# Exploring a nanobody against a KTSC domain-containing protein

The target is a KTSC domain-containing protein from Pedobacter agri.

Target sequence: MKKVTLLNQSFNVHDRLEQFNVNIAQSSSVSFFGSNPNTGSMFVQFKNGGTYIYSGVTPEVRKEMHTAPSIGSFISKNLVKKFPSEKLEGKGIFS

Starting nanobody, numbered sequentially along the chain: QVQLQESGGGLVQPGGSLRLSCAASGTSIDAGVYGWYRQAPGKERELVASIDFDGDTDYAESVEGRFTISRDNVKNTLYLQMNSLKPEDTAMYYCRDFLEHSWGQGTQVTVSS

Co-folded model of the target and the binder:
């Protein structure tokens, strides 16, 4: 099982997310997000507990997401409404 | 599983108002991204208004200033307040949950003199 260290804390990573980078979101609604550089997929884990993998995400959107001033607003406007997704069973990133 | 049920459609004269409701179950209306779509006969389904988990709203240019999307987290219900209605607003209106990819069955709005 893959583990990541973020802000001096260790987290477990769901098997479906092993190839994704993992970032802590500074957001009231999003806990974690990341991208798989090999596939063009992105994941988002919401504070309500749901984790979704988005496919077909363009390189421009993947790059812009990492620098967005509001990650929650960026995700809702540029990811959630525009790309197909799959909801993971269970927690994506967990401690 | 998410279930969405629209209501509040009907026949109204130009310049009139209607409020559409979308009752949600199996999800929390404040924790997702929701929207209203409409489809007129012979046209593609188009997004009319959306609201996200931060309360940010977005509107089609054709309805900006006339329609207002909102939600009531206690009733777990999404609303579309439609003012200054025009014949071109005639369509079947659908509620959508963008995270779960769920649709309601629709409610008909007809604006006719």
């Amino acid at each position: 099982m893959k583990k990541v260290t973020l802000l001096n804390q260790s987290f477990n990573v769901h098997d479906r997310l092993e190839q994704f980078n993992v970032n802590i979101a500074q957001s009231s609604s999003v806990s974690f997000f990341g991208s798989n550089p090999n596939t063009g997929s992105m994941f988002v884990q919401f504070k309500n507990g749901g984790t979704y993998i988005y496919s077909g995400v363009t390189p421009e959107v993947r790059k812009e997401m990492h620098t967005a001033p509001s990650i929650g607003s960026f995700i809702s406007k540029n990811l959630v409404k525009k790309f197909p997704s799959e909801k993971l069973e269970g927690k994506g990133i967990f401690s | 599983q998410v279930q969405l049920q629209e209501s509040g459609g009907g026949l109204v004269q130009p310049g009139g108002s209607l409020r559409l409701s979308c009752a949600a179950s199996g999800t929390s209306i404040d924790a997702g991204v929701y929207g209203w779509y409409r489809q007129a006969p012979g046209k593609e389904r188009e997004l009319v208004a959306s609201i996200d988990f931060d309360g940010d709203t977005d509107y089609a240019e054709s309805v900006e200033g006339r329609f207002t999307i909102s939600r009531d987290n206690v009733k777990n219900t999404l609303y579309l307040q439609m003012n200054s209605l025009k014949p071109e607003d005639t369509a079947m209106y659908y509620c959508r949950d963008f995270l779960e990819h769920s649709w309601g069955q629709g409610t008909q709005v007809t604006v006719s003199s």

All structures and binding outcomes here are computed predictions, not laboratory measurements.

Variant 1. The binder's Ala31, in CDR1, rests against target Asn48, while its Asp54, in CDR2, hydrogen-bonds to target Ser28. Is the Ala31Phe/Asp54Glu version a better binder than the starting design? Result: Yes, it is predicted to be better, and it becomes the parent for the next variant. Phe31 reaches target Phe46 as well as Asn48, and Glu54 bonds to target Ser29 and lies against Gly72. Longer side chains may bridge the gap more easily, though either substitution could be responsible.

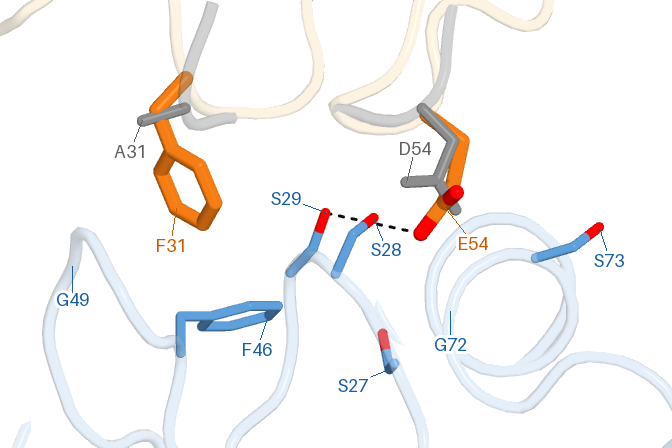
Ala31Phe/Asp54Glu near target Ser28, Ser29, Phe46 and Gly72, with old side chains gray, new ones orange and target residues blue. Throughout, dashed lines are the polar contacts of just the one model drawn; the discussion ignores those that don't recur across predictions.

Variant 2. In the parent, Asp52 hydrogen-bonds to target Ser76, and Phe98 in CDR3 leans on target Lys81. Does Asp52Phe/Phe98Tyr make the binder less effective? Result: Yes, less effective in the prediction. Phe52 touches target Ser76, Lys77 and Lys81 but cannot form the hydrogen bond, while Tyr98 stays against Lys81. Despite new contacts elsewhere, a salt bridge from binder Asp58 to target Lys81 disappears. An acid may suit this lysine-rich patch better than a ring.

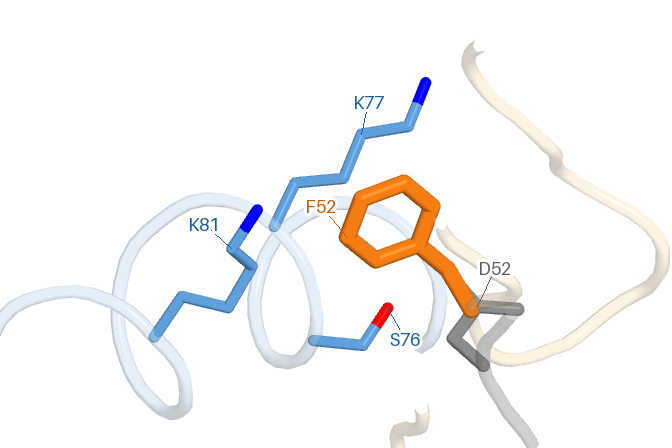
Asp52Phe beside target Ser76, Lys77 and Lys81.

Variant 3. Binder Val33 sits against target Val80 and Lys81, and binder Leu99 against target Phe46 and Val80. What is the expected outcome of Val33Ala/Leu99Phe? Result: Probably diminished binding. Phe99 adds a contact with target Tyr52, but Ala33 only grazes target Val80, and binder Asp58 loses its salt bridge. The extra aromatic surface may not repay the packing lost with valine's two methyl groups.

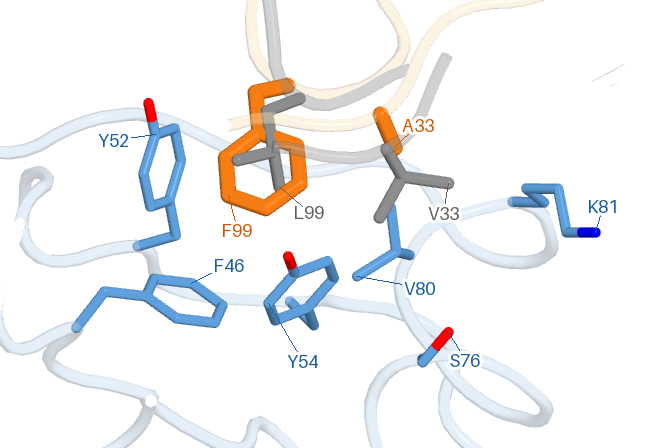
Val33Ala/Leu99Phe with target Phe46, Tyr52, Val80 and Lys81.

Variant 4. The parent's Phe31 contacts target Phe46 and Asn48, and its Asp52 bonds to target Ser76. Does Phe31Ile/Asp52Tyr strengthen or weaken the complex? Result: It greatly weakens the modelled complex. Ile31 trades target Phe46 for Lys47. Tyr52 hydrogen-bonds to target Lys81 instead of Ser76, and binder Asp58 no longer pairs with that lysine. Both rings tried at position 52 may disturb this polar network, although neither is tested alone.

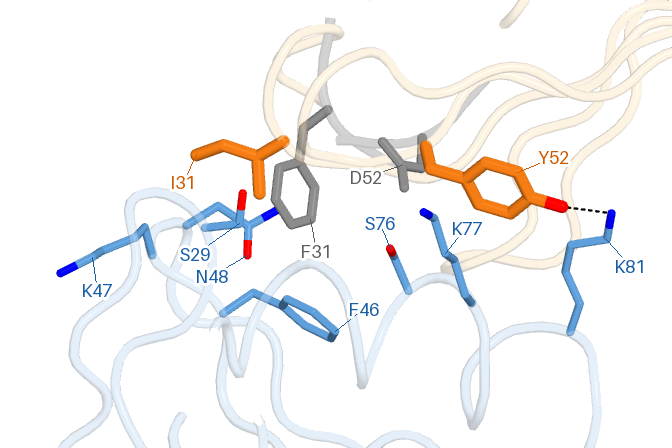
Phe31Ile/Asp52Tyr with target Phe46, Lys47, Asn48, Ser76 and Lys81.

Variant 5. In CDR3, Phe98 lies against target Lys81, and Leu99 meets target Phe46 and Val80. Is binding worse or better with Phe98Leu/Leu99Asn? Result: Much worse, according to the prediction. The binder cannot be placed reliably, so its new contacts are unknown. A polar asparagine is plausibly a poor match for the hydrophobic patch that leucine covers, and losing the neighboring ring may add to the cost.

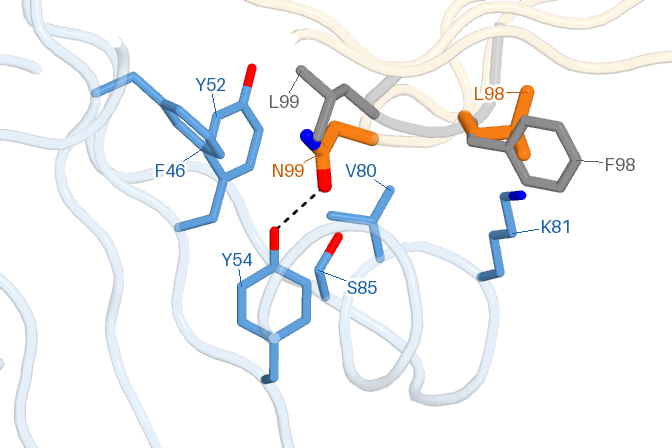
Phe98Leu/Leu99Asn with target Phe46, Tyr52, Val80 and Lys81.

Variant 6. Binder Phe53 nestles among target Ser29, Phe46, Gly72 and Ser76, while binder Phe31 touches target Phe46 and Asn48. Is the Phe31Leu/Phe53Gln version a better binder than the parent? Result: No, it is predicted to be poorer. Leu31 keeps only target Asn48, and Gln53 keeps only target Ser29, now with a hydrogen bond. One polar bond probably cannot replace the broad packing of two rings.

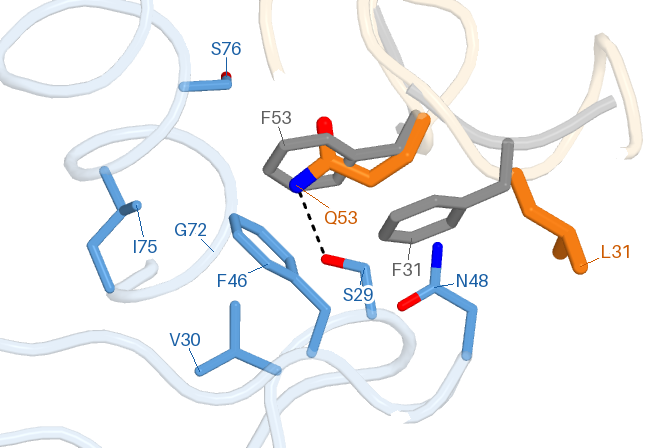
Phe31Leu/Phe53Gln with target Ser29, Phe46, Asn48, Gly72 and Ser76.

Variant 7. The parent's Phe53 touches target Ser29, Phe46, Gly72 and Ser76 with a purely hydrocarbon side chain. Does Phe53Tyr render the binder less effective? Result: No, it is predicted to be more effective, and this becomes the parent. Tyr53 retains that packing and adds hydrogen bonds to the backbone of target Gly72 and Ser76. The hydroxyl is the only chemical change, so it likely helps by satisfying backbone groups while the ring stays seated.

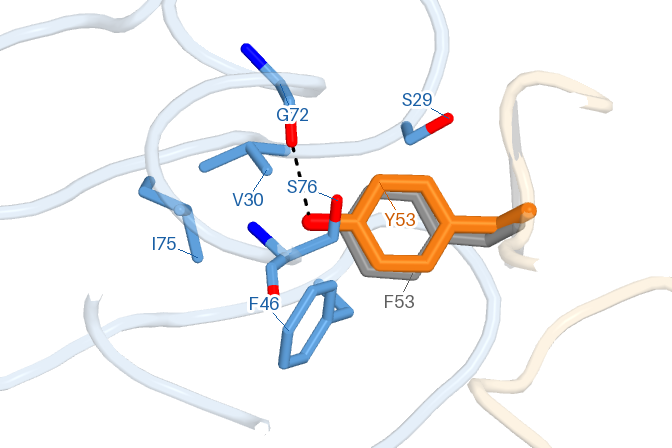
Phe53Tyr among target Ser29, Phe46, Gly72 and Ser76.

Variant 8. Binder Asp56 hydrogen-bonds to target Ser73 and forms a salt bridge with Lys77, while binder Leu99 now touches target Phe46, Tyr52 and Val80. What should we expect from Asp56Tyr/Leu99Val? Result: Probably greatly diminished binding. Val99 keeps the same partners, but Tyr56 merely rests on target Lys77. Binder Glu54 switches from target Ser29 to Ser70, and binder Asp58 loses its salt bridge. Lost charge pairing may contribute, as may valine's shorter reach.

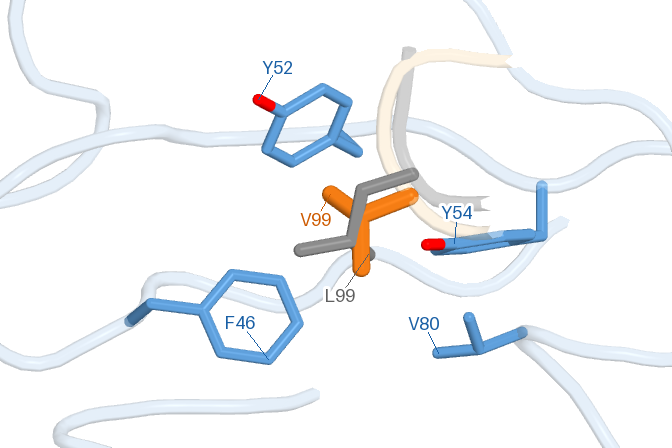
Leu99Val beside target Phe46, Tyr52, Tyr54 and Val80.

Variant 9. Asp30 in CDR1 has no lasting contact with the target. Does Asp30Ser strengthen or weaken the complex? Result: It does neither in the prediction, so the parent stays. Ser30 also makes no stable contact, suggesting that the charge here matters little to binding.

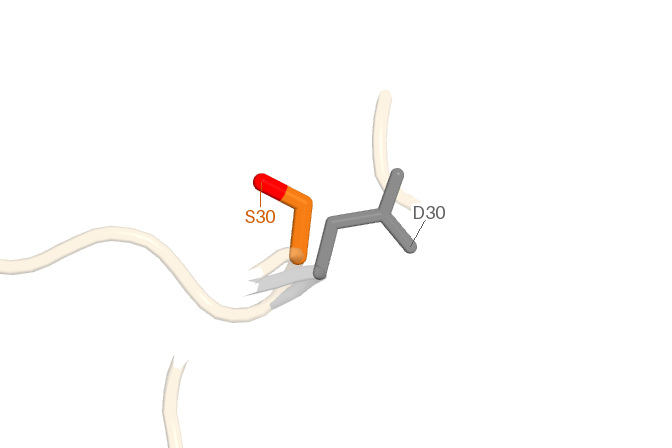
Asp30Ser, with no target residue close enough to draw.

Variant 10. The parent's Asp56 engages target Ser73 and Lys77, and its Phe98 lies on target Lys81. Is binding worse or better with Asp56Ser/Phe98Val? Result: Predicted binding is worse. Ser56 offers target Lys77 a hydrogen bond in place of the salt bridge, Val98 shifts to target Val80, and binder Glu54 lets go of target Ser29. Looser engagement of the two lysines is a plausible cause.

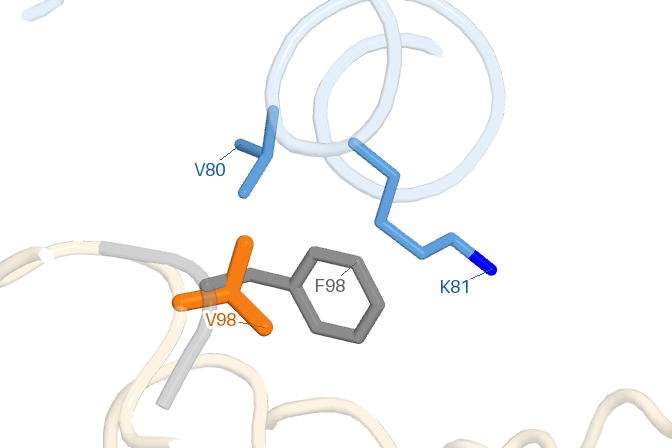
Phe98Val beside target Val80 and Lys81.

Variant 11. In this parent, Phe31 touches just target Asn48, while Leu99 covers target Phe46, Tyr52 and Val80. Does Phe31Tyr/Leu99Tyr give a better binder? Result: No, it is predicted to be far poorer. Tyr31 keeps its partner, but Tyr99 loses target Tyr52, and binder Glu54 loses its bond to target Ser29. Together with variant 3, this hints that a rigid ring fits position 99 less well than leucine, though both variants carry a second substitution.

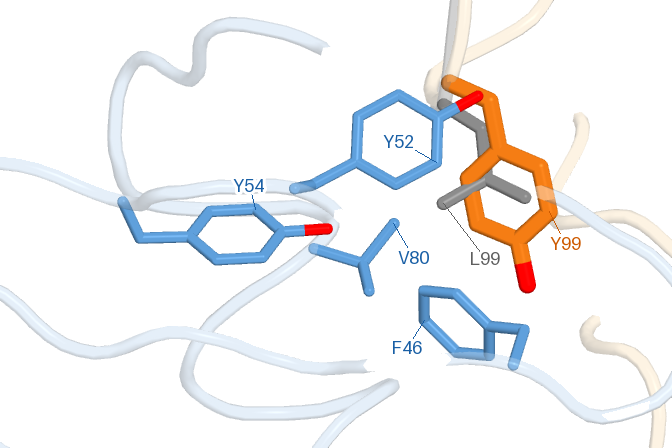
Leu99Tyr beside target Phe46, Tyr52, Tyr54 and Val80.

Variant 12. Target Lys81 pairs with the charge of binder Asp58 and rests against binder Phe98. Does Asp58Trp/Phe98Glu make the binder less effective? Result: Yes, far less effective by prediction. No trustworthy arrangement of the complex emerges, so there are no new contacts to interpret. Removing both the lysine's acidic partner and its packing surface may be more than a relocated negative charge can offset.

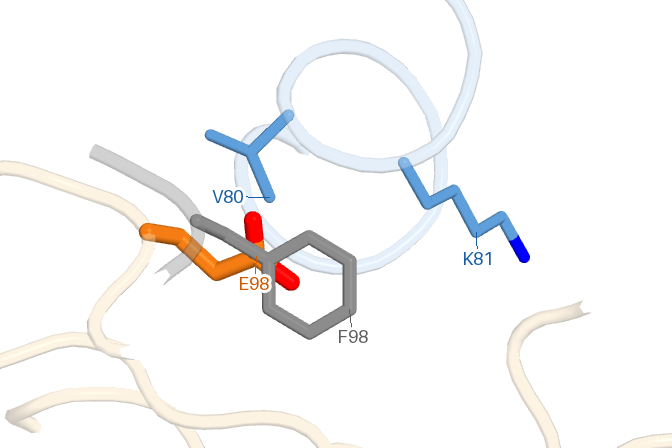
Phe98Glu with target Val80 and Lys81.

Variant 13. The binder's own Ser28, in CDR1, does not consistently touch the target. What is the expected outcome of Ser28Thr? Result: Probably unchanged binding, and the substitution is not kept. Thr28 finds no steady partner either, so its extra methyl group likely has little to act on.

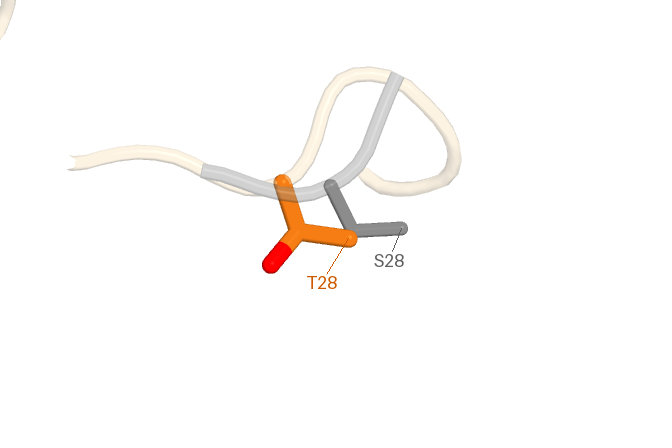
Binder Ser28Thr, with no target residue near enough to show.

Variant 14. Neither Tyr34 in CDR1 nor Thr57 in CDR2 maintains contact with the target. Does Tyr34Phe/Thr57Ile strengthen or weaken the complex? Result: It strengthens the modelled complex, and both substitutions pass into the parent. Phe34 and Ile57 also lack stable target contacts, so the contacts do not explain the gain. One or both might help position neighboring binder residues, but that is conjecture.

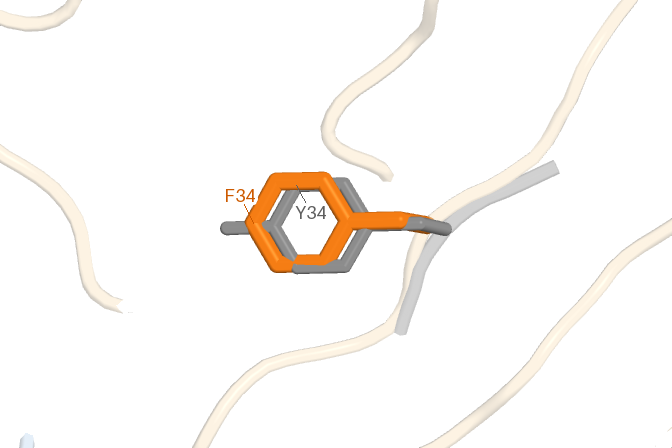
Tyr34Phe, with no target residue within drawing distance.

Variant 15. Binder Val33 touches target Val80 and Lys81. Binder Glu100 lies against target Tyr52 and Lys87, with a hydrogen bond to the first and a salt bridge to the second. Is binding worse or better with Val33Ile/Glu100Gln? Result: Much worse in the prediction. Neutral Gln100 only brushes those partners, Ile33 exchanges target Lys81 for Ser76, and binder Leu99 loses target Tyr52. The missing charge is a likely factor, though isoleucine's added bulk could also matter.

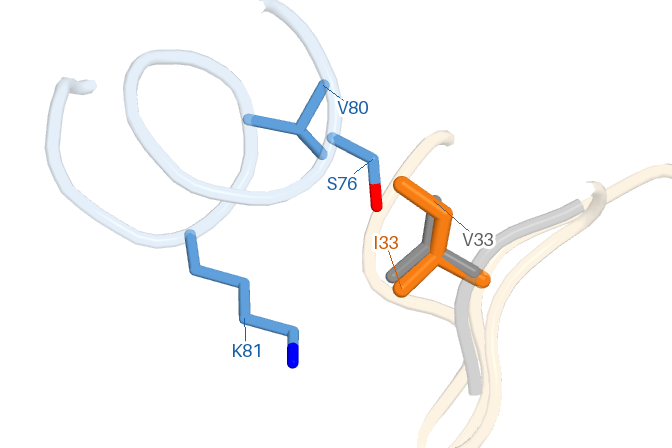
Val33Ile beside target Ser76, Val80 and Lys81.

Variant 16. The parent's Phe31 and Phe98 rest on target Asn48 and Lys81, respectively. Is the Phe31Val/Phe98Leu version the better binder? Result: No, it is expected to be much poorer. Val31 still reaches target Asn48, but Leu98 only skims target Val80 and Lys81, and binder Val33 also loses that lysine. A flat ring may support lysine's long hydrocarbon stem better than leucine does, although position 31 may share the blame.

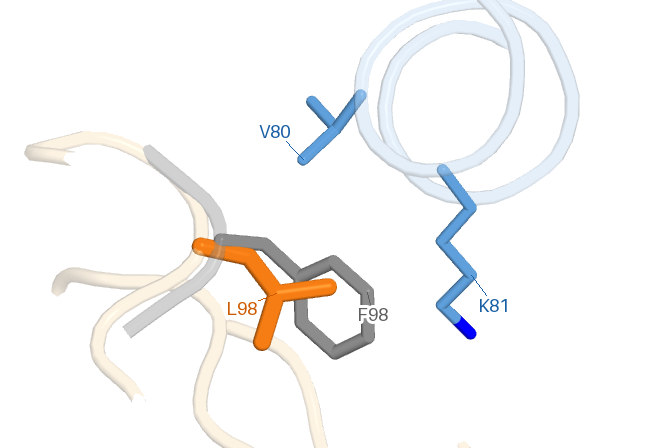
Phe98Leu beside target Val80 and Lys81.

Variant 17. Binder Tyr53 fits among target Ser29, Phe46, Gly72 and Ser76, bonding to the backbone of the last two. Binder Glu54 bonds to target Ser29 and touches Gly72. Does Tyr53Asp/Glu54Ser render the binder less effective? Result: Yes, predicted binding falls sharply. The binder's placement is too uncertain to assign contacts. Presumably these short side chains cannot reproduce the ring's packing or the glutamate's reach.

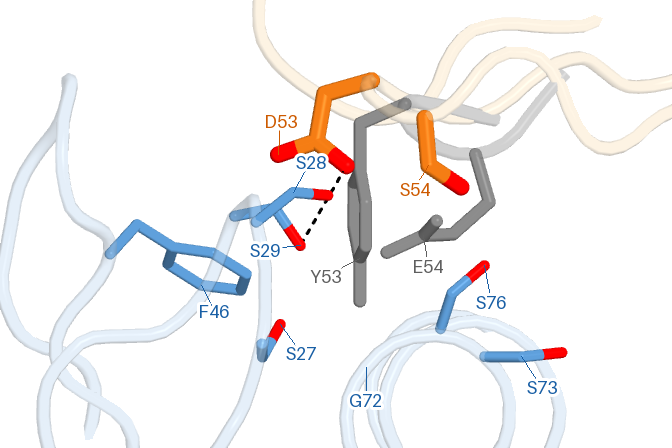
Tyr53Asp/Glu54Ser with target Ser29, Phe46, Gly72 and Ser76.

Variant 18. The parent's Tyr53 bonds to the backbone of target Gly72 and Ser76, and its Phe98 meets target Lys81. What is the expected outcome of Tyr53Phe/Phe98Tyr? Result: Probably greatly diminished binding. Phe53 keeps its packing and adds target Ile75 but loses the backbone bonds, while Tyr98 remains on target Lys81. This fits the value of the hydroxyl seen in variant 7, though Phe98Tyr, also present in variant 2, may carry its own penalty.

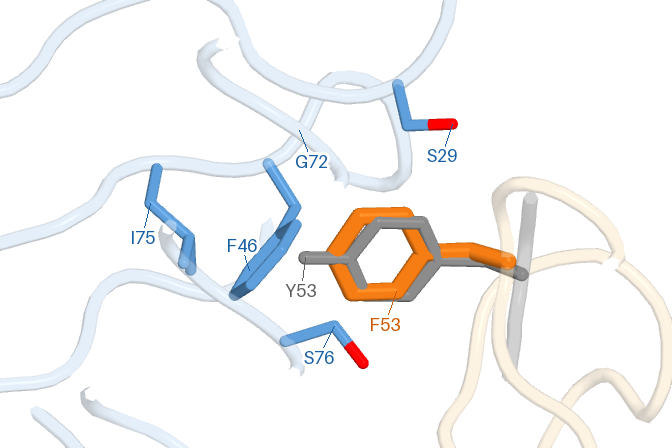
Tyr53Phe among target Ser29, Phe46, Gly72, Ile75 and Ser76.

Variant 19. Binder Phe31 lies against target Asn48. Does Phe31Ile on its own strengthen or weaken the complex? Result: It weakens the predicted complex. Ile31 still touches target Asn48, but binder Leu99 loses target Tyr52. Phenylalanine's shape may help seat the neighboring loop in a way that a branched side chain does not.

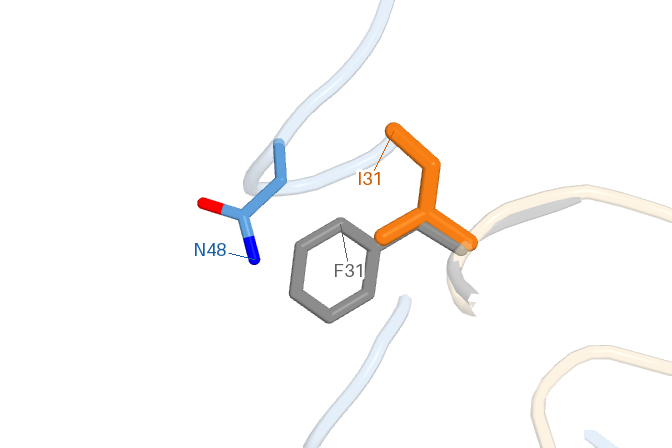
Phe31Ile beside target Asn48.

The best design overall is variant 14, which carries Ala31Phe/Tyr34Phe/Phe53Tyr/Asp54Glu/Thr57Ile. It is predicted to bind far better than the starting nanobody, and its interface is modelled with confidence.

Final sequence: QVQLQESGGGLVQPGGSLRLSCAASGTSIDFGVFGWYRQAPGKERELVASIDYEGDIDYAESVEGRFTISRDNVKNTLYLQMNSLKPEDTAMYYCRDFLEHSWGQGTQVTVSS

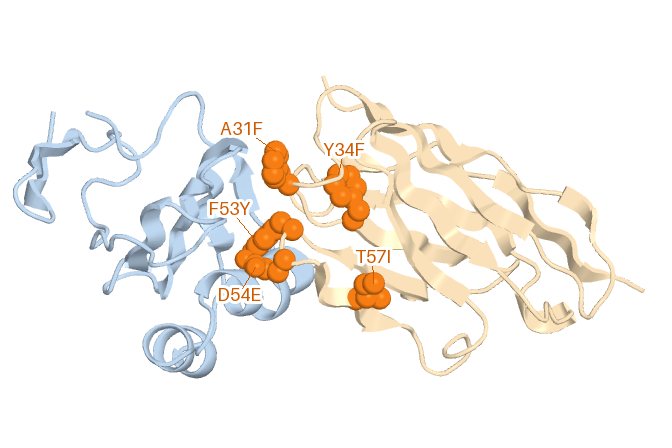
The whole final complex, with the target pale blue, the binder pale orange and side chains that differ from the start as orange spheres.

What does this target want from a binder? The predictions most clearly favor tyrosine at binder position 53, where one side chain both packs against target Phe46 and bonds to the backbone of target Gly72 and Ser76. They also favor phenylalanine at binder position 31, beside target Asn48. Single substitutions support both preferences.

The remaining preferences come from paired substitutions and are less certain. For packing, the predictions favor the binder's Val33 and Phe98 around target Val80 and Lys81, and its Leu99 on target Phe46, Tyr52 and Val80. For polar contacts, they favor acids on the binder: Asp52 for target Ser76, Glu54 for target Ser29, Asp56 for target Ser73, Asp58 for target Lys81, and Glu100 for target Tyr52 and Lys87. The binder's Phe34 and Ile57 are favored as a pair for unclear reasons. Its Ser50 and His101 hydrogen-bond to target Lys81 and Ser85, respectively, but no variant tests them.

On this evidence, the predictions argue against replacing the interface acids with neutral or aromatic residues, resizing the binder's Val33 or Leu99, or giving up its rings at positions 31, 53 and 98.